Designing a minibinder against a YtkA-like domain

The target is a YtkA-like domain-containing protein from Gemmatimonadota.

Target sequence: MSIRARGVLLACASGLVVMGADCGPPRRPEIRQGSKSYLFNITSDPIPPHAREPVIYTVTVRDRESGQPIETGEGRIFANTLEGARTYDGFTKAPAVGTYTAKLHFVAAGQWAIGIQFHSDSTKPLEKTEWMQDVLQERPGTP

Starting binder: DENYTLEELREFAVEEFDDADEIFRPGMSAAEALAALRRFAARNGLGRSVMRRLRESVRRMRERRQ

Here is the predicted structure of the unmutated complex.
Amino acid sequence: MSIRARGVLLACASGLVVMGADCGPPRRPEIRQGSKSYLFNITSDPIPPHAREPVIYTVTVRDRESGQPIETGEGRIFANTLEGARTYDGFTKAPAVGTYTAKLHFVAAGQWAIGIQFHSDSTKPLEKTEWMQDVLQERPGTP
Amino acid sequence: DENYTLEELREFAVEEFDDADEIFRPGMSAAEALAALRRFAARNGLGRSVMRRLRESVRRMRERRQ
Repeated sequence: MSIRARGVLLACASGLVVMGADCGPPRRPEIRQGSKSYLFNITSDPIPPHAREPVIYTVTVRDRESGQPIETGEGRIFANTLEGARTYDGFTKAPAVGTYTAKLHFVAAGQWAIGIQFHSDSTKPLEKTEWMQDVLQERPGTP
Repeated sequence: DENYTLEELREFAVEEFDDADEIFRPGMSAAEALAALRRFAARNGLGRSVMRRLRESVRRMRERRQ
């Protein structure tokens, strides 16, 4: 910021409209979900998911009230179709703060209901959130 | 220390998991069903507290039946 308004940024004290904390847009697609006690930021690799290949989910969890990352949780990701296909995996704690990973295998393309069950520790009830995900057809040339 | 019935184990599993029908097979003893429930919870990353959650759930069930 080498513009003449540089002092204006520092003087934004009069504008605690520094609510512009949102000015760093995420460049990666992510899904935001929440439960009574938690906020979830979810991404996958690949995006979008494809049938019959591994899909790695990365989920960052924060306490809804404090905004603090949760390092101590246990949880899972699960998915199903109306036709009864299912896949699930338990969370593994990743090195990143408040971050967990899991791997799903979608046996069919189509629309899946995906959900997370999570609690911050064994003394808390499990909480659930769900969303819909289109899963693309299997890619050609895989064995 | 508690002897959980199959019905208690099934009710807990349905409360706990949307996909509970994958846990139990016809003809399981209560002991077999408990072991299956524990394995399923562990595979789903939820095994660390499953016995405490089961105990609490069954306590509530039994209090309702008085």

Every structure and every effect on binding described here is a computed prediction, not a measurement.

1. Q: The binder's loop residue G47 only grazes target E74. What does G to A at position 47 do? A: The variant ranks about the same, and the starting design remains the running best. Alanine also just brushes E74, so the added methyl group seems to contribute little.

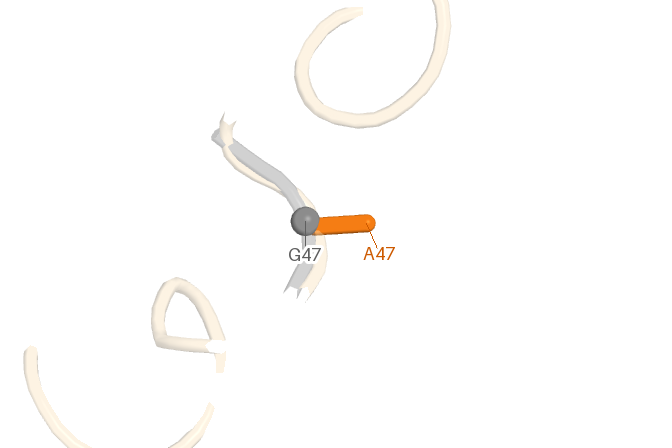
Position 47, G to A, with no target residue near enough to draw; close-ups show old side chains gray, new ones orange and target residues blue. Each close-up shows one of several predicted models, with close polar atoms joined by dashes; some don't hold up in repeat predictions, and the text doesn't count them.

2. Q: In the binder's third helix, R53 forms a salt bridge with target E74. How does R to W at position 53 fare? A: It ranks worse, with no reliable placement on the target. Tryptophan cannot pair with the acidic E74, and its bulky ring may fit poorly.

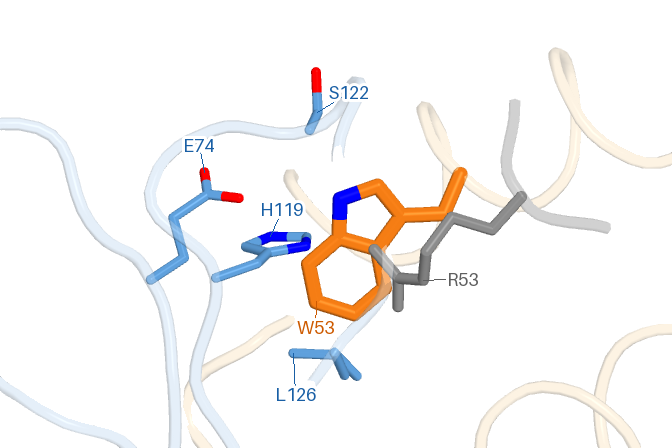
Position 53, R to W, with target E74, H119, S122 and L126.

3. Q: Binder loop residue L46 rests against target E74, G75, R76 and L126. What follows from L to D at position 46? A: The modelled interaction gets weaker, and the docking becomes uncertain. Aspartate probably gives up nonpolar packing while bringing negative charge close to E74.

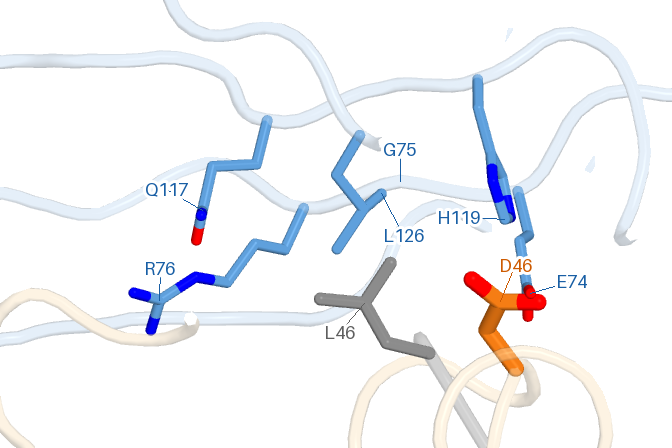
Position 46, L to D, laid onto the earlier pose beside target E74, G75, R76 and L126.

4. Q: In the binder's first helix, E16 hydrogen-bonds through its backbone to target Q117, while M51 in the third has no lasting contact. What about E to L at position 16 with M to D at position 51? A: The pair ranks better and becomes the running best. L16 keeps the backbone bond and adds packing against target L126, and D51 makes no stable contact. Binder L46 leaves G75 and R76, and R48 loses its backbone bond to E74. The new packing may help, but neither mutation is tested alone.

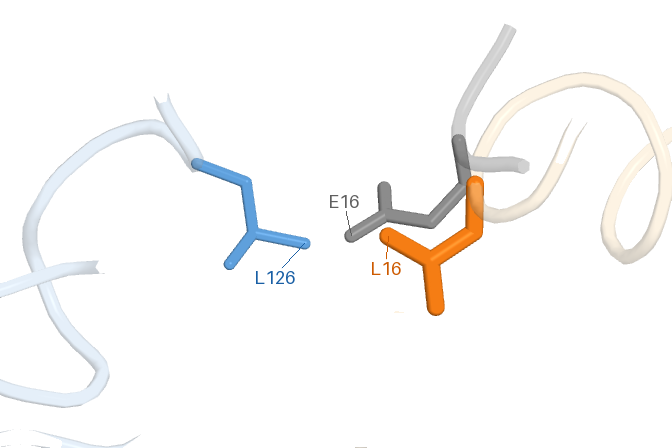
Position 16, E to L, with target L126.

5. Q: Binder S49, in the third helix, hydrogen-bonds to target E74 and touches S122. R53 now bonds to target H119 and the backbone of S122 and K124. How do S to H at position 49 and R to Y at position 53 fare? A: They rank far worse, leaving no dependable pose. Either ring could crowd this polar patch and disrupt its hydrogen bonds.

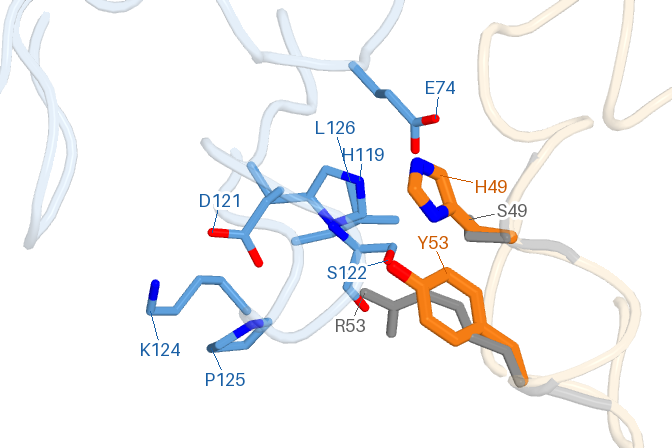
Positions 49, S to H, and 53, R to Y, laid onto the earlier pose near target E74, H119 and S122.

6. Q: Binder L16 contacts target Q117 and L126, loop residue D18 pairs with target K128, and R53 bonds around H119. What comes of L to E at position 16, D to Q at position 18 and R to M at position 53? A: The modelled interaction gets far stronger, and all three carry forward. E16 retains the backbone bond, Q18 lies against K128, and M53 lightly touches H119 and L126. Target R76 gains a backbone bond from binder F17 and loses its salt bridge with D19. Neutral side chains at 18 and 53 may suit this surface, though the credit cannot be divided.

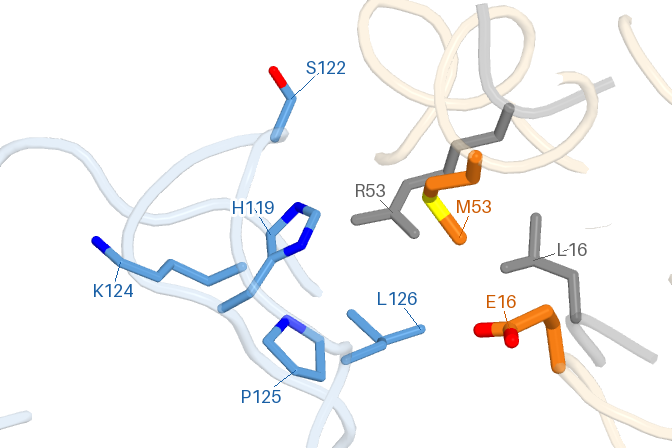
Positions 53, R to M, and 16, L to E, with target H119, S122 and L126.

7. Q: In the binder's second helix, N44 hydrogen-bonds to target R76 and packs against R76 and Y88. Loop residue G45 skims target E74, G75, G90 and F91. What happens with N to H at position 44 and G to M at position 45? A: The variant ranks far worse and finds no clear docking position. Both replacements are larger, so crowding is a plausible cause.

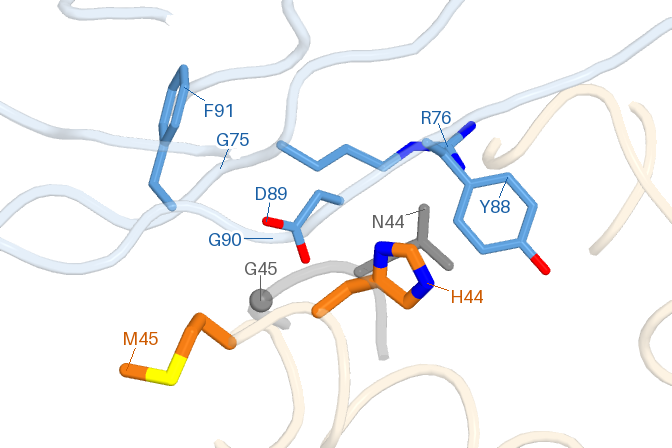
Positions 44, N to H, and 45, G to M, with target G75, R76, Y88 and G90.

8. Q: Binder F40, in the second helix, joins N44 against target Y88, while loop residue R48 grazes target E74. What is the effect of F to Y at position 40, N to D at position 44 and R to A at position 48? A: The modelled interaction gets much weaker, with no trustworthy pose. Disturbed packing around Y88 or the lost positive charge near E74 could be responsible.

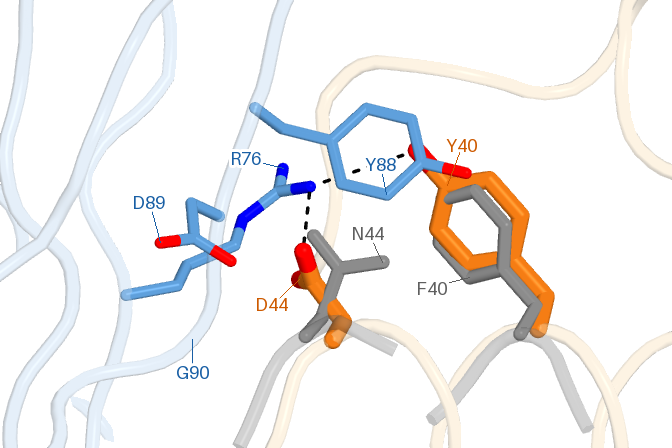
Positions 44, N to D, and 40, F to Y, with target R76, Y88 and G90.

9. Q: Binder E16 has its backbone bond to target Q117, and R48 lies near E74. How do E to K at position 16 and R to Y at position 48 compare? A: They rank far worse, and the binder's placement is unresolved. A backbone bond and a glancing contact do not readily explain so large a drop.

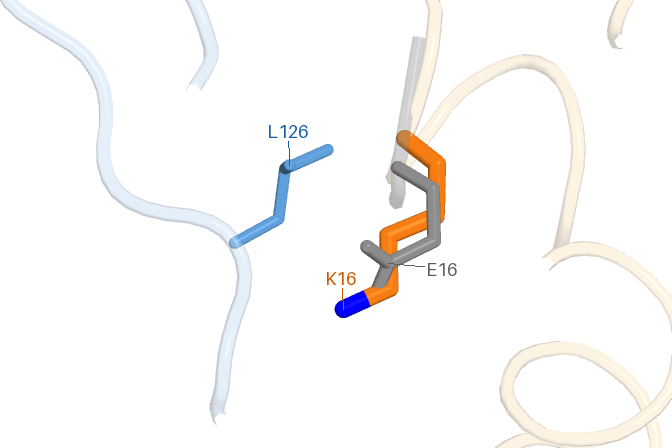
Position 16, E to K, with target L126.

10. Q: In the binder's loop, F17 bonds through its backbone to target R76, and Q18 rests on target K128. What do F to L at position 17 and Q to N at position 18 do? A: The variant ranks far worse, without a reliable pose. Asparagine may have too little reach, or phenylalanine may be needed to support the loop.

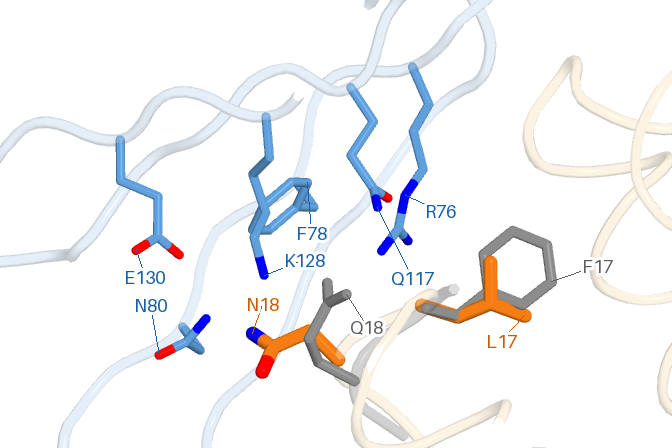
Positions 17, F to L, and 18, Q to N, with target R76, F78 and K128.

11. Q: Binder loop residue E22 packs against target R86. R43, in the second helix, hydrogen-bonds to target Y88 and, backbone to backbone, to G90. What about E to M at position 22 with R to E at position 43? A: The modelled interaction gets stronger, giving a new running best. M22 touches both R86 and Y88, while E43 preserves the bonds R43 made. Nonpolar contact with the tyrosine ring may help, although the mutations are not separated.

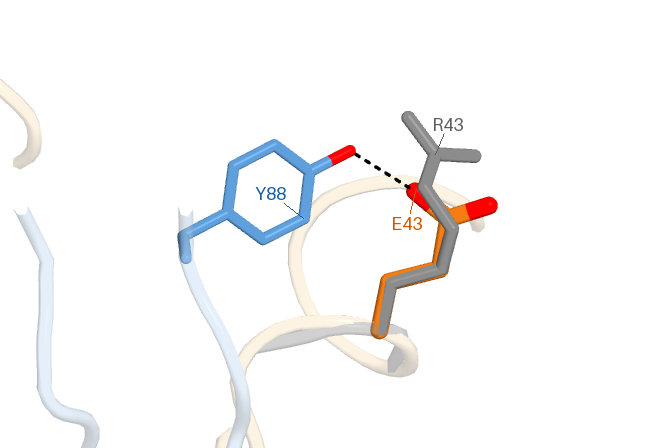
Position 43, R to E, with target Y88.

12. Q: Binder V14, in the first helix, has no lasting target contact. How does V to S at position 14 fare? A: It ranks better and is kept. Serine makes no stable contact either, but binder Q18 gains packing against target F78 and a hydrogen bond to E130, and D19 switches its salt bridge from R86 to R76. The effect seems indirect, perhaps through a shift of the neighboring loop.

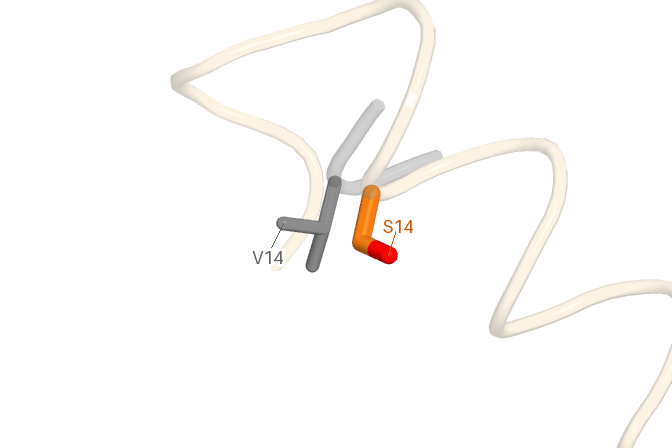
Position 14, V to S, with no target residue near enough to draw.

13. Q: Binder L46 now packs against target E74 and L126. What does L to D at position 46 do in this setting? A: It ranks far worse, and the docking is again uncertain. As in variant 3, a charged group seems a poor substitute for leucine's nonpolar surface.

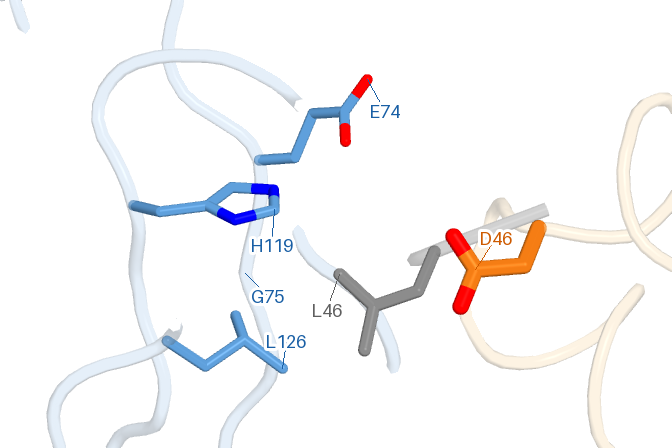
Position 46, L to D, with target E74, G75, H119 and L126.

14. Q: Binder M22 lies against target R86 and Y88. What follows from M to L at position 22? A: The modelled interaction gets stronger, and this becomes the running best. Leucine touches the same residues, so the contacts alone do not explain the gain. Its branched, less flexible side chain may fit more snugly.

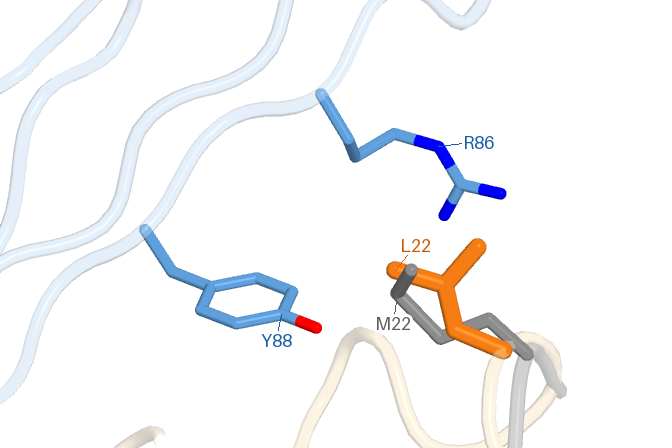
Position 22, M to L, with target R86 and Y88.

15. Q: Binder Q18 now packs against target F78 and hydrogen-bonds to N80, K128 and E130. L22 contacts R86 and Y88, and N44 contacts R76 and Y88. How do Q to E at position 18, L to A at position 22 and N to K at position 44 fare? A: Together they rank far worse, with no settled pose. Each has a possible cost: glutamate may repel E130, alanine offers less packing, and lysine may repel R76.

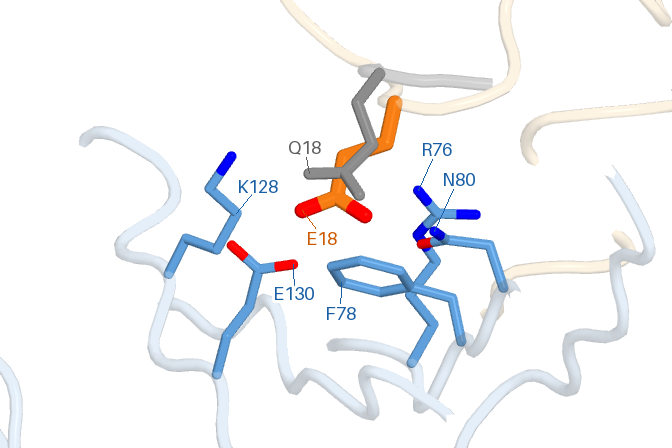
Position 18, Q to E, laid onto the earlier pose near target F78, N80, K128 and E130.

16. Q: In the binder's third helix, R52 packs against target S122 and T123. What is the effect of R to V at position 52? A: The modelled interaction gets much weaker. Valine only brushes S122, and although binder M53 gains packing against H119, Q18 loses F78, N80 and E130. Arginine's reach probably helps hold the whole binder in position.

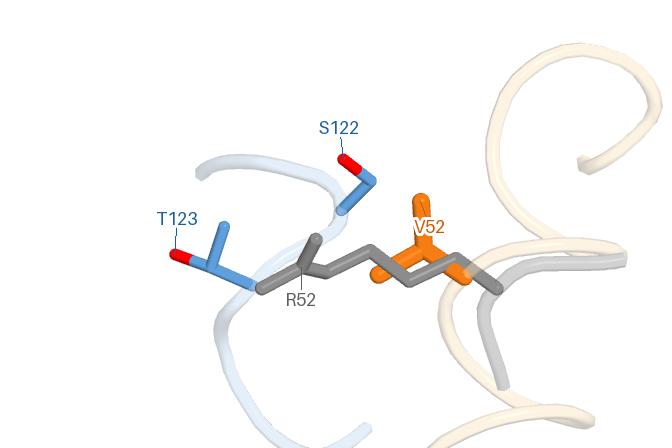
Position 52, R to V, with target S122 and T123.

17. Q: Binder L46 sits against target E74 and L126. What about L to M at position 46? A: The variant ranks far worse. Methionine keeps L126 but contacts R76 instead of E74, while binder Q18 loses its bond to N80 and S49 its bond to H119. Nonpolar character alone appears insufficient here, so leucine's shape probably matters too.

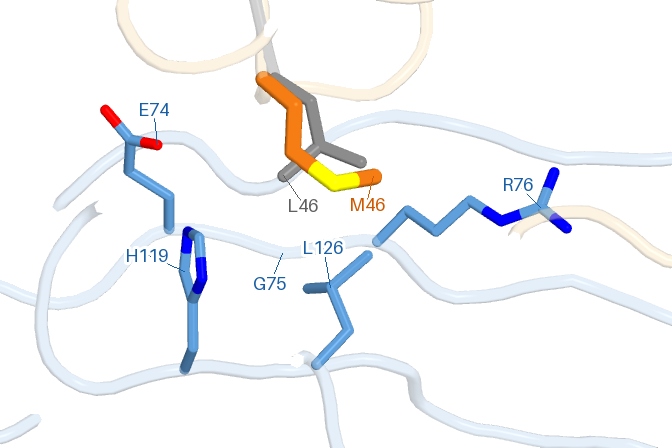
Position 46, L to M, with target E74, R76, H119 and L126.

18. Q: Binder loop residue D21 forms a salt bridge with target R86, and E43 bonds to Y88 and G90. What comes of D to E at position 21 with E to F at position 43? A: They rank far worse, and no convincing pose emerges. Phenylalanine's side chain cannot hydrogen-bond to Y88, and the longer acid may misalign the salt bridge, but either could be the cause.

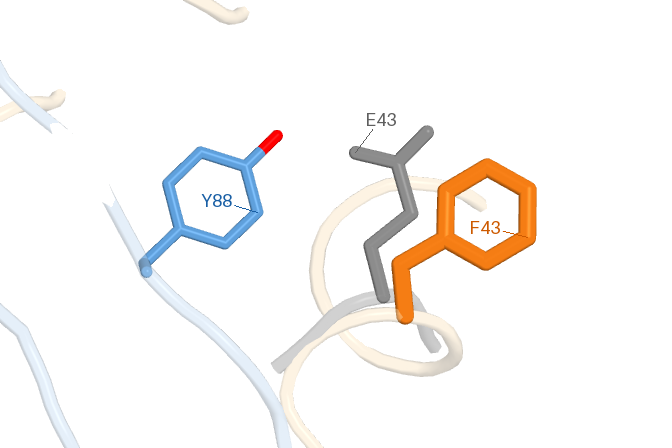
Position 43, E to F, with target Y88.

19. Q: Binder N44 hydrogen-bonds to target R76 and packs against R76 and Y88. What does N to D at position 44 do alone? A: The modelled interaction gets far weaker, and the placement is unreliable. An acid beside arginine might look attractive, but this site seems to prefer a neutral amide, perhaps because a charge is costly to bury here.

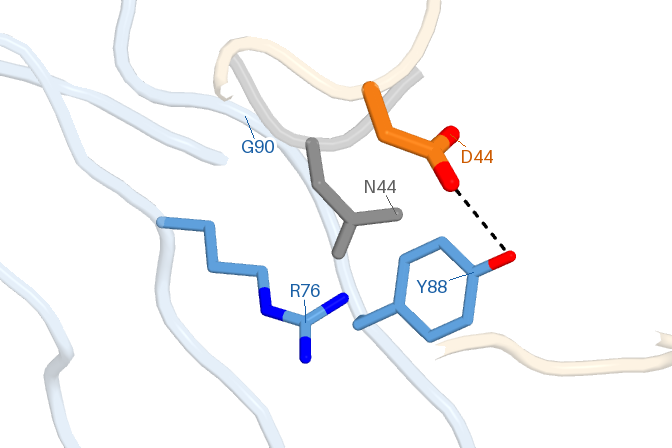
Position 44, N to D, with target R76, Y88 and G90.

The best design overall is variant 14, which ranks far better than the start and has a confidently predicted interface. It carries S14, Q18, L22, E43, D51 and M53.

Final binder: DENYTLEELREFASEEFQDADLIFRPGMSAAEALAALRRFAAENGLGRSVDRMLRESVRRMRERRQ

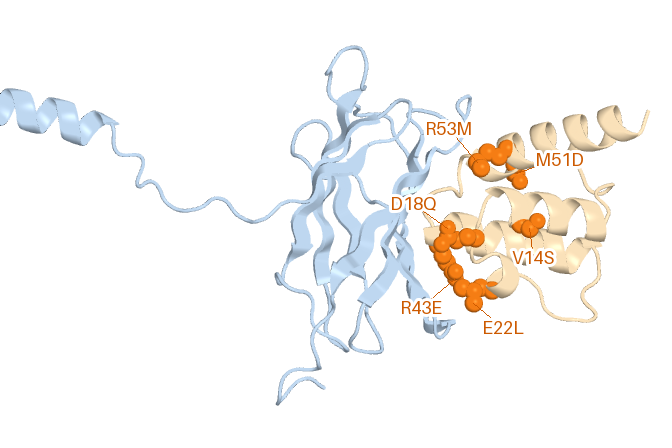
The final complex, with the target pale blue, the binder pale orange and side chains that differ from the start as orange spheres.

What does this target want from a binder? The predictions favor leucine at binder position 46 against target E74 and L126, asparagine at 44 against R76 and Y88, and long-reaching arginine at 52 against S122 and T123. They also favor leucine at 22 against R86 and Y88, and serine at 14, away from the interface. Single mutations support each of these choices.

Less directly, they favor glutamine at 18 among target F78, N80, K128 and E130, acids at 19 and 21 for R76 and R86, and phenylalanine at 40 with a hydrogen-bonding side chain at 43 for Y88. Arginine at 48 and serine at 49 meet E74, and methionine at 53 meets L126. The predictions disfavor aspartate at 44 or 46, methionine at 46, valine at 52 and bulky rings at 53.